The target is a DUF3775 domain-containing protein from an uncultured Roseobacter sp., possibly a single domain of it.

Target sequence: MLDIAVTKVAQIILYGHEIDRAEAELRGFLETLNEDECHSLIAIMWIGRDSFSADEYSEALETAKREAVTPTADYLIGTPHFADHLEAGLELLGTSASDAEQSLL

Starting binder sequence: MTPEEVEAAMERTRKHMRLAALLIRHYRNEGLRILRSGDTGAEMVRRYFQAVALYARFQDLYARYQRRLEFLQAGDLENAMALS

Backbone model:
Amino acid sequence: MLDIAVTKVAQIILYGHEIDRAEAELRGFLETLNEDECHSLIAIMWIGRDSFSADEYSEALETAKREAVTPTADYLIGTPHFADHLEAGLELLGTSASDAEQSLL
Amino acid sequence: MTPEEVEAAMERTRKHMRLAALLIRHYRNEGLRILRSGDTGAEMVRRYFQAVALYARFQDLYARYQRRLEFLQAGDLENAMALS
């Protein structure tokens, strides 16, 4: 369903919570994403920001493709609370990190 | 901070621990796959240890919030007992 792996979104979220120290690393990581991954990432953020509902992922994705004028890194990092939006978007789309804790036990 | 605010901060911190744990598992598995193929996994090893460090920092933060909550609750009990 998502065109970006949840692990990549998780990495971006954690960089975002340490943005004062990690902006250069975040920008470098975002540059490794292909366009499909970038559009999926933005759609997830928009759902978490309540600009689209979770049912509207395809619409959000199409909008991201159509309006992809600004480099993803500049847009994402320039969006207030983007890491919180991404986290909320993952939760609304039914993805979870809960099973990862089991592998550490 | 109120007890409710501390509890909210603890929940956010636990969610961040879950994300870091996801990354730990992912980079461990990717690193093993790369080593089996005969390639170097230097980047995955670096990201693995970075995720472990993040998890440890969030775990410590969670413990500090937990102690703060206990302190606030003890103070409330002391105030109630002082009024009785």

All structures described here, and all gains, losses and ties in binding, come from computation and not from measurement.

Design 1 makes the changes R14->H + Y27->Q in helix 1 of the starting binder, where R14 forms a salt bridge with target E101 and Y27 hydrogen-bonds to target Q11. It is a better predicted binder and becomes the template, the design to which later changes are made and compared. Neither new residue keeps a steady contact, but the binder shifts: its H16 meets target L14, and its R47 and Q50 hydrogen-bond to Q11. The gain may come from this new placement.

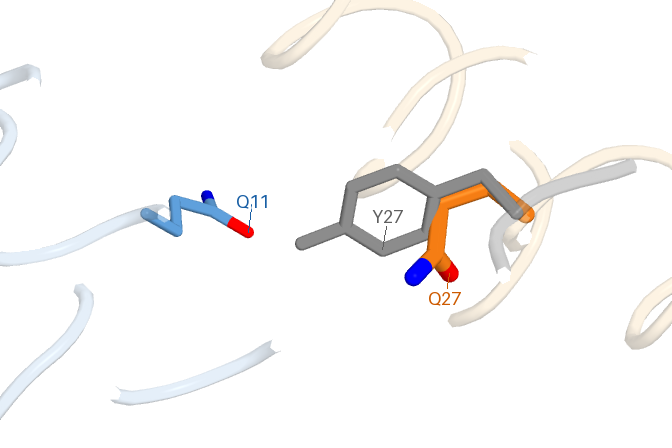
Y27->Q beside target Q11, with the old side chain gray, the new one orange and target residues blue. In every panel, a dashed line is a polar contact in that particular model; the text goes by what most predictions agree on, which may be fewer bonds.

Design 2 introduces R57->Y + F71->L in helix 2. In the template, R57 pairs with target E25 and F71 makes no lasting contact. Predicted binding is about the same, and the template stays. Y57 lies against target E18 and R21, while L71 stays out of the interface. The ring's contacts may roughly repay the lost salt bridge.

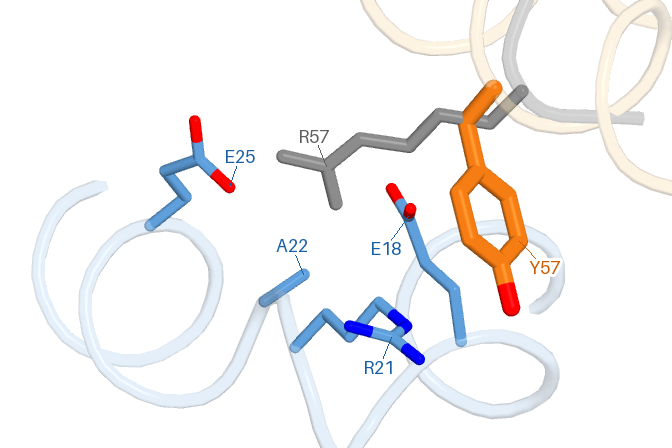
R57->Y with target E18, R21, A22 and E25.

Design 3 carries H16->T + L23->W in helix 1. H16 touches target L14 and hydrogen-bonds to target H17, and L23 rests against target T7, A10 and Q11. The result is a far poorer predicted binder. The complex cannot be modelled reliably, so new contacts are unknown. Threonine may be too short to reach H17, or tryptophan too bulky to sit so close to the target helix.

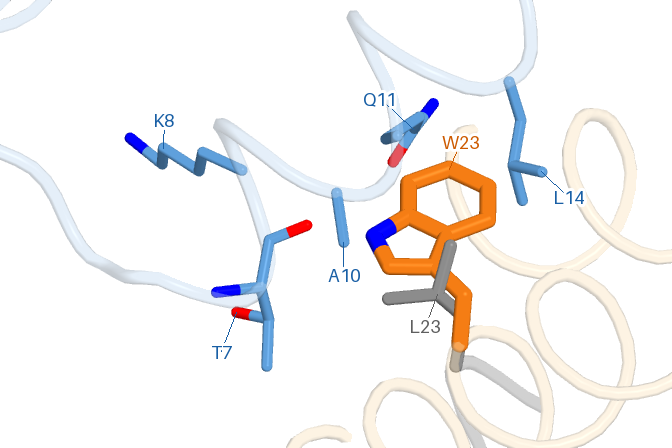
L23->W, with the variant laid onto the template's pose, near target T7, K8, A10, Q11 and L14.

Design 4 combines L22->F + L54->M. L22, in helix 1, only grazes target L104, and L54, in helix 2, contacts target L14 and Y15. A much weaker binder is expected. F22 reaches target T7 and L104 and M54 keeps the leucine's partners, but binder R47 and Q50 lose their hydrogen bonds to Q11. Fitting the larger ring may disturb neighboring contacts.

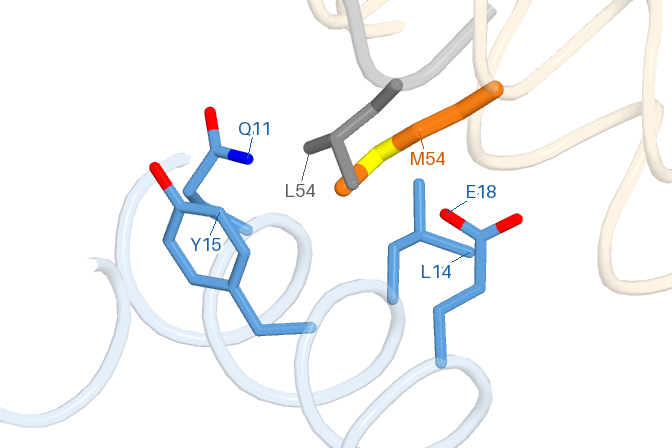
L54->M with target Q11, L14, Y15 and E18.

Design 5 has L22->F + R25->N + F58->H. L22 and R25 of helix 1 both brush target L104, while F58 of helix 2 covers target L14, H17 and E18. This too is a far poorer predicted binder. F22 again meets T7 and L104, N25 has no steady partner, and H58 retains only L14. A smaller, more polar ring probably covers this patch less well, although the phenylalanine shared with design 4 is also suspect.

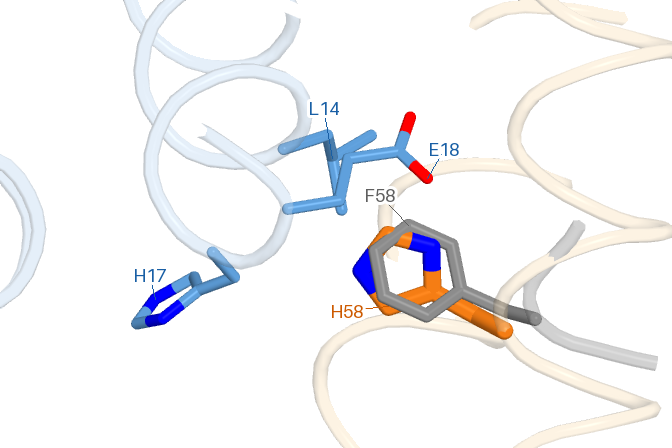
F58->H with target L14, H17 and E18.

Design 6 makes M10->Q + R57->Y + R68->F. Of the old residues only R57 engages the target, through its salt bridge with E25; M10 in helix 1 and R68 in helix 2 have no steady partner. The design is expected to be a much stronger binder and becomes the template. The pose shifts, Y57 settles against target Y15, and binder L19, L22 and L23 gain contacts with target I13, T7 and L14, respectively. Closer nonpolar packing is a plausible reason. Q10 and F68 make no steady contact, yet R57->Y brought no gain in design 2, so the tyrosine cannot take sole credit.

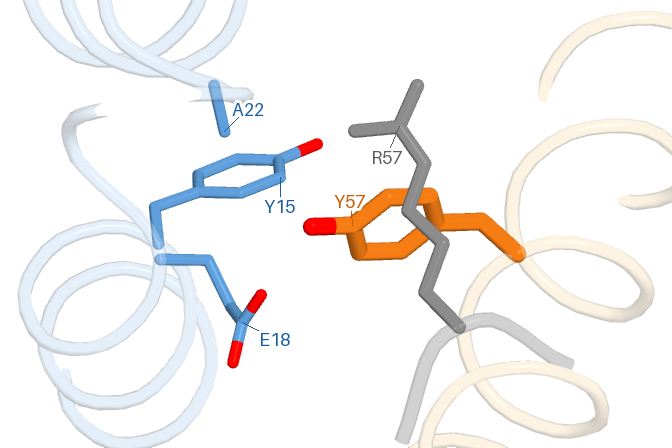
R57->Y, with the old binder laid onto the new pose, near target Y15, E18 and A22.

Design 7 introduces L19->F + L23->M + L61->F. In helix 1, L19 contacts target A10, I13 and L14, and L23 contacts target T7, A10, Q11 and L14; in helix 2, L61 touches target L14 and E18. Predicted binding is far weaker, and no dependable placement of the binder emerges. All three leucines converge on target L14, where there may be little room for differently shaped side chains.

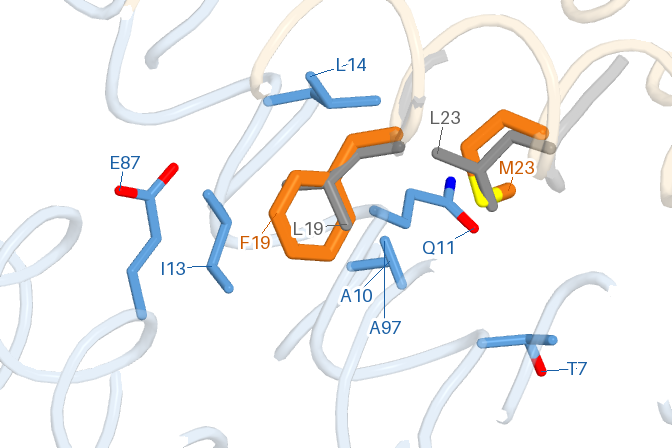
L19->F and L23->M with target T7, A10, Q11, I13, L14, E87 and A97.

Design 8 carries L22->A + L23->F + L54->Q. L22 touches target T7, L23 spans the target from T7 to L14, and L54 lightly touches target Q11 and Y15. It is a much poorer predicted binder. A22 now lies by target E101 and L104, F23 exchanges T7 for L104, and Q54 hydrogen-bonds to Q11. Binder H16 loses its hydrogen bond to H17, and L19 leaves I13. Helix 1 seems to be drawn toward the target's C-terminal end at the expense of its central contacts.

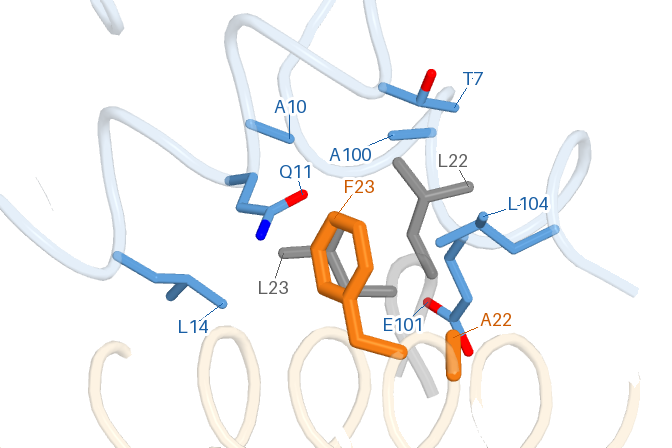
L23->F and L22->A with target T7, A10, Q11, L14, A100, E101 and L104.

Design 9 combines Q27->Y + A82->D. Q27 just reaches target Q11, and A82, in helix 3, has no steady contact. The pair is expected to make a far weaker binder. Y27 hydrogen-bonds to Q11, but the binder moves, and its Y57, F58 and L61 lose target Y15, Q11 and L14, respectively. The loosening of helix 2 probably outweighs the new bond. D82 does not engage the target, so any effect it has is likely indirect.

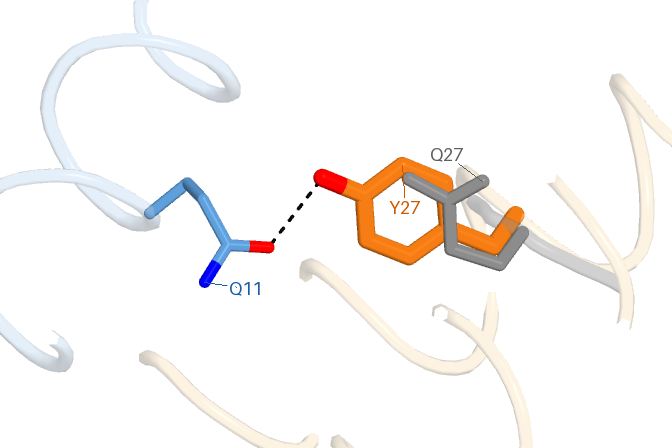
Q27->Y beside target Q11.

Design 10 has H14->R + A56->G + Y57->R. Binder H14 and A56 have no lasting contacts, and Y57 leans on target Y15. The outcome is a far poorer predicted binder. R57 recovers the salt bridge with E25, R14 and G56 find no partner, and binder F58 loses target L14. In this pose the salt bridge may be a poor substitute for ring packing, and glycine may also destabilize helix 2.

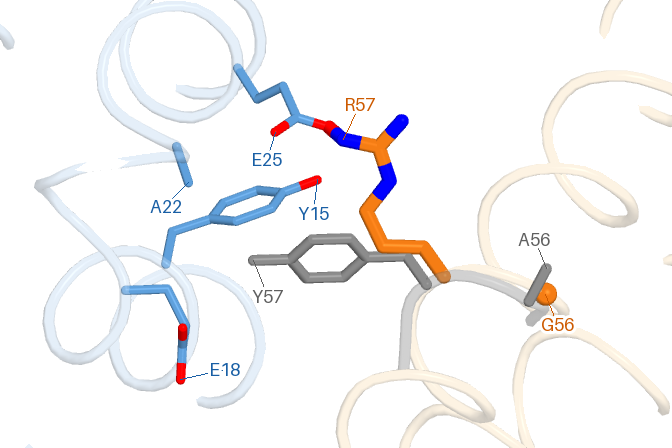
Y57->R and A56->G with target Y15, E18, A22 and E25.

Design 11 makes K15->Y + R18->H + H26->I in helix 1. K15 forms a salt bridge with target E91, R18 has no steady partner, and H26 touches target T7. A much weaker binder is again expected. Y15 of the binder contacts target E87, H18 meets target A97 and hydrogen-bonds to target S98, and I26 touches T7 and L104. These additions apparently fail to offset the lost charge pair and the withdrawal of binder L23 from T7 and A10.

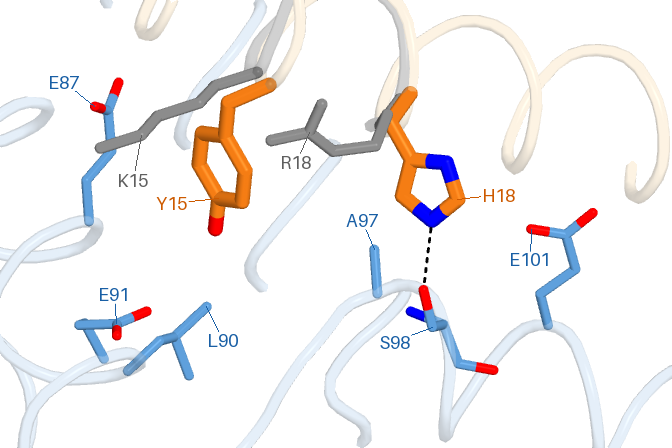
R18->H and K15->Y with target E87, L90, E91, A97, S98 and E101.

Design 12 introduces L22->I + F58->H + R64->E. L22 contacts target T7, and F58 contacts target Q11 and L14. R64, in helix 2, pairs with target E18, though it also lies near the like-charged target R21. This is a far poorer predicted binder, with no trustworthy model of the complex. Glutamate at 64 would face E18 with a repelling charge, and histidine at 58 again puts a polar ring by L14; either could contribute, as could the isoleucine.

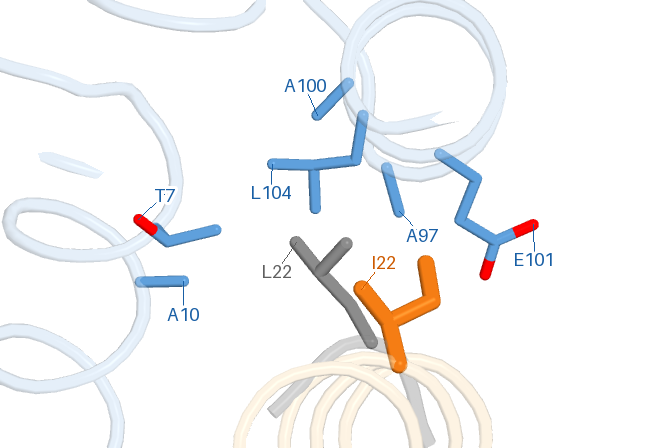
L22->I, with the variant laid onto the template's pose, near target T7, A10, A97, A100, E101 and L104.

Design 13 carries H14->R + Y55->F, in helices 1 and 2, where neither old residue steadily touches the target. It is an essentially equivalent predicted binder, and the template is kept. The new residues also remain out of contact. This tolerance suggests that the loss in design 10 owes more to positions 56 and 57 than to R14.

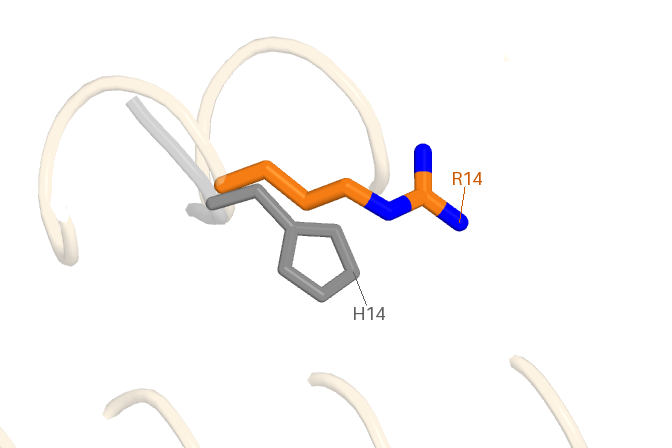
H14->R, with no target residue close enough to be drawn.

Design 14 combines L19->W + L61->H. L19 sits against target A10, I13 and L14, and L61 against target L14 and E18. The design is expected to be a much weaker binder. W19 spreads over target V6, A10, L14, L90, S96 and A97 and hydrogen-bonds to E87, but gives up I13. H61 hydrogen-bonds to E18 and leaves L14. The wider footprint seems not to replace the fit of the leucines.

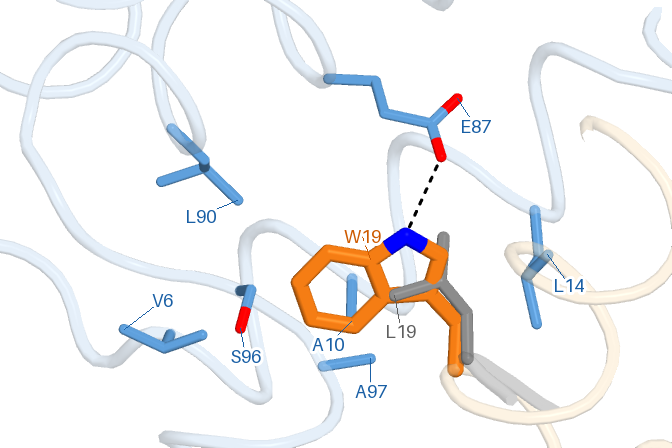
L19->W with target V6, A10, L14, E87, L90, S96 and A97.

Design 15 has H26->Y + L61->S + R64->E. H26 contacts target T7, L61 contacts target L14 and E18, and R64 is paired with E18. Predicted binding falls sharply, and the binder's position becomes uncertain. Serine would remove nonpolar cover from L14, and, as in design 12, glutamate would turn attraction to E18 into repulsion.

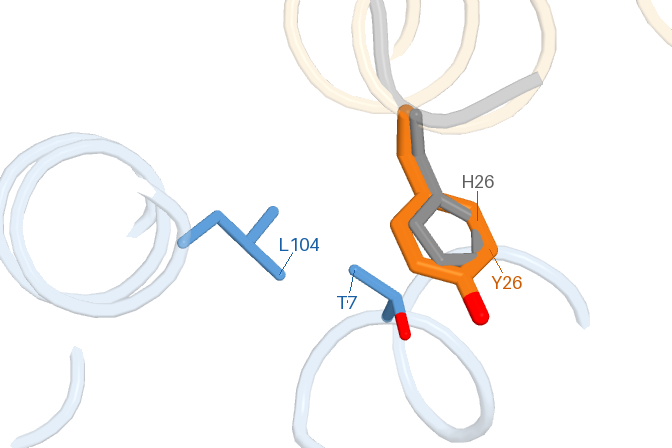
H26->Y, with the variant laid onto the template's pose, near target T7 and L104.

Design 16 makes Q27->Y + G41->S + Q73->E. Q27 is in marginal contact with target Q11, while G41, in a loop, and Q73, in helix 2, have no steady partners. It is a better predicted binder and takes over as the template. Y27 both hydrogen-bonds to Q11 and lies against it; S41 and E73 stay out of contact, and binder L23 loses target L14. Unlike in design 9, helix 2 keeps its contacts. The tyrosine may therefore help when the pose is preserved, although its effect is not isolated.

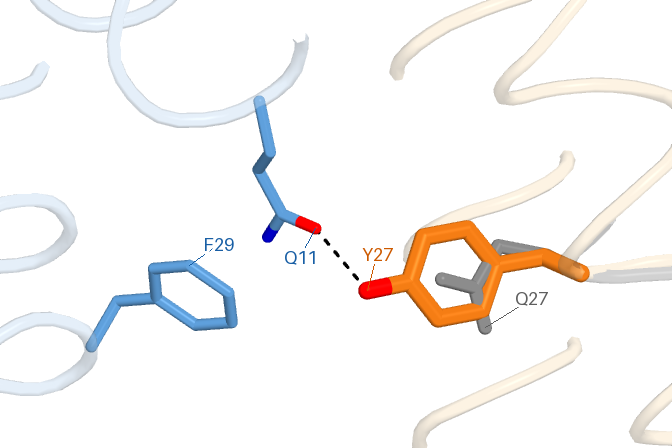
Q27->Y with target Q11 and F29.

Design 17 introduces K15->L + L19->I + L22->P in helix 1. K15 pairs with target E91, L19 contacts target A10, I13 and L14, and L22 contacts target T7 and L104. A far poorer predicted binder results. Binder L15 only skims target E87, I19 trades I13 for A97, and P22 turns to S98 and A100. The salt bridge is gone, and proline probably distorts the helix that carries much of the interface.

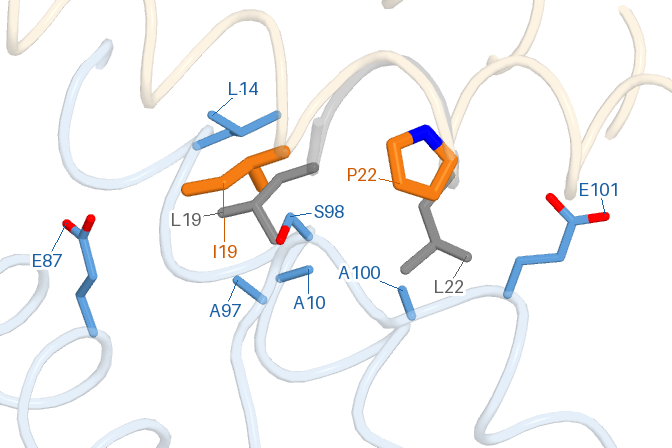
L19->I and L22->P with target A10, L14, E87, A97, S98, A100 and E101.

Design 18 carries R12->F + L19->M + H26->Y, also in helix 1. R12 forms a salt bridge with target D84, L19 contacts target A10, I13 and L14, and H26 touches target T7. It is expected to be a weaker binder. F12 lies against target H17, while binder H16 loses its hydrogen bond there. M19 keeps I13 and L14 but leaves A10 for E87, A97 and S98, and Y26 moves to L104. The lost polar links may explain the decline, despite a new salt bridge from binder K15 to E87.

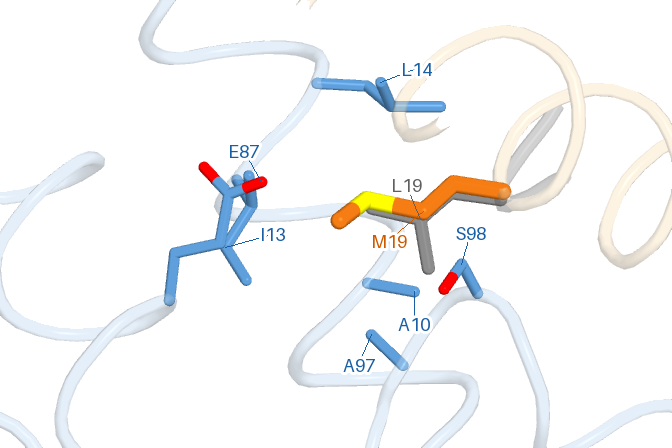
L19->M with target A10, I13, L14, E87, A97 and S98.

The best overall is design 16, a far better predicted binder than the start, with a confidently modelled interface. It differs from the start by M10->Q + R14->H + G41->S + R57->Y + R68->F + Q73->E, position 27 having returned to tyrosine.

Final binder sequence: MTPEEVEAAQERTHKHMRLAALLIRHYRNEGLRILRSGDTSAEMVRRYFQAVALYAYFQDLYARYQRFLEFLEAGDLENAMALS

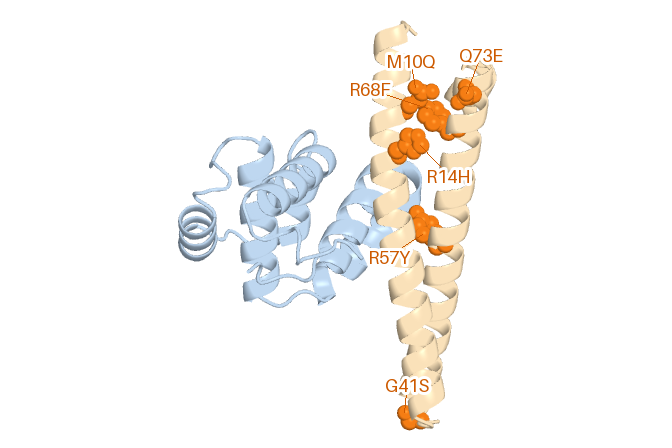
The whole final complex, with the target pale blue, the binder pale orange and the side chains that differ from the start as orange spheres.

The predictions favor a binder that fits two helices closely against the target helix running from T7 to E18. Leucine is favored at binder positions 19, 22, 23 and 61, which together cover target T7, A10, Q11, I13 and L14. Aromatic rings suit position 58, with phenylalanine over L14, and position 57, with tyrosine against Y15. Tyrosine at 27 can bond to Q11 provided the pose holds. Around this core, the predictions favor histidine at 16 for target H17 and E87, histidine at 26 for T7, and positive side chains at 12, 15 and 64 for target D84, E91 and E18.

They disfavor bulky aromatics in place of the core leucines, polar residues at 58 and 61, a negative charge at 64, proline or glycine within the contacting helices, and new contacts near target A97 to L104 gained at the cost of the core. Because every design changes several residues together, these preferences are inferences from combinations.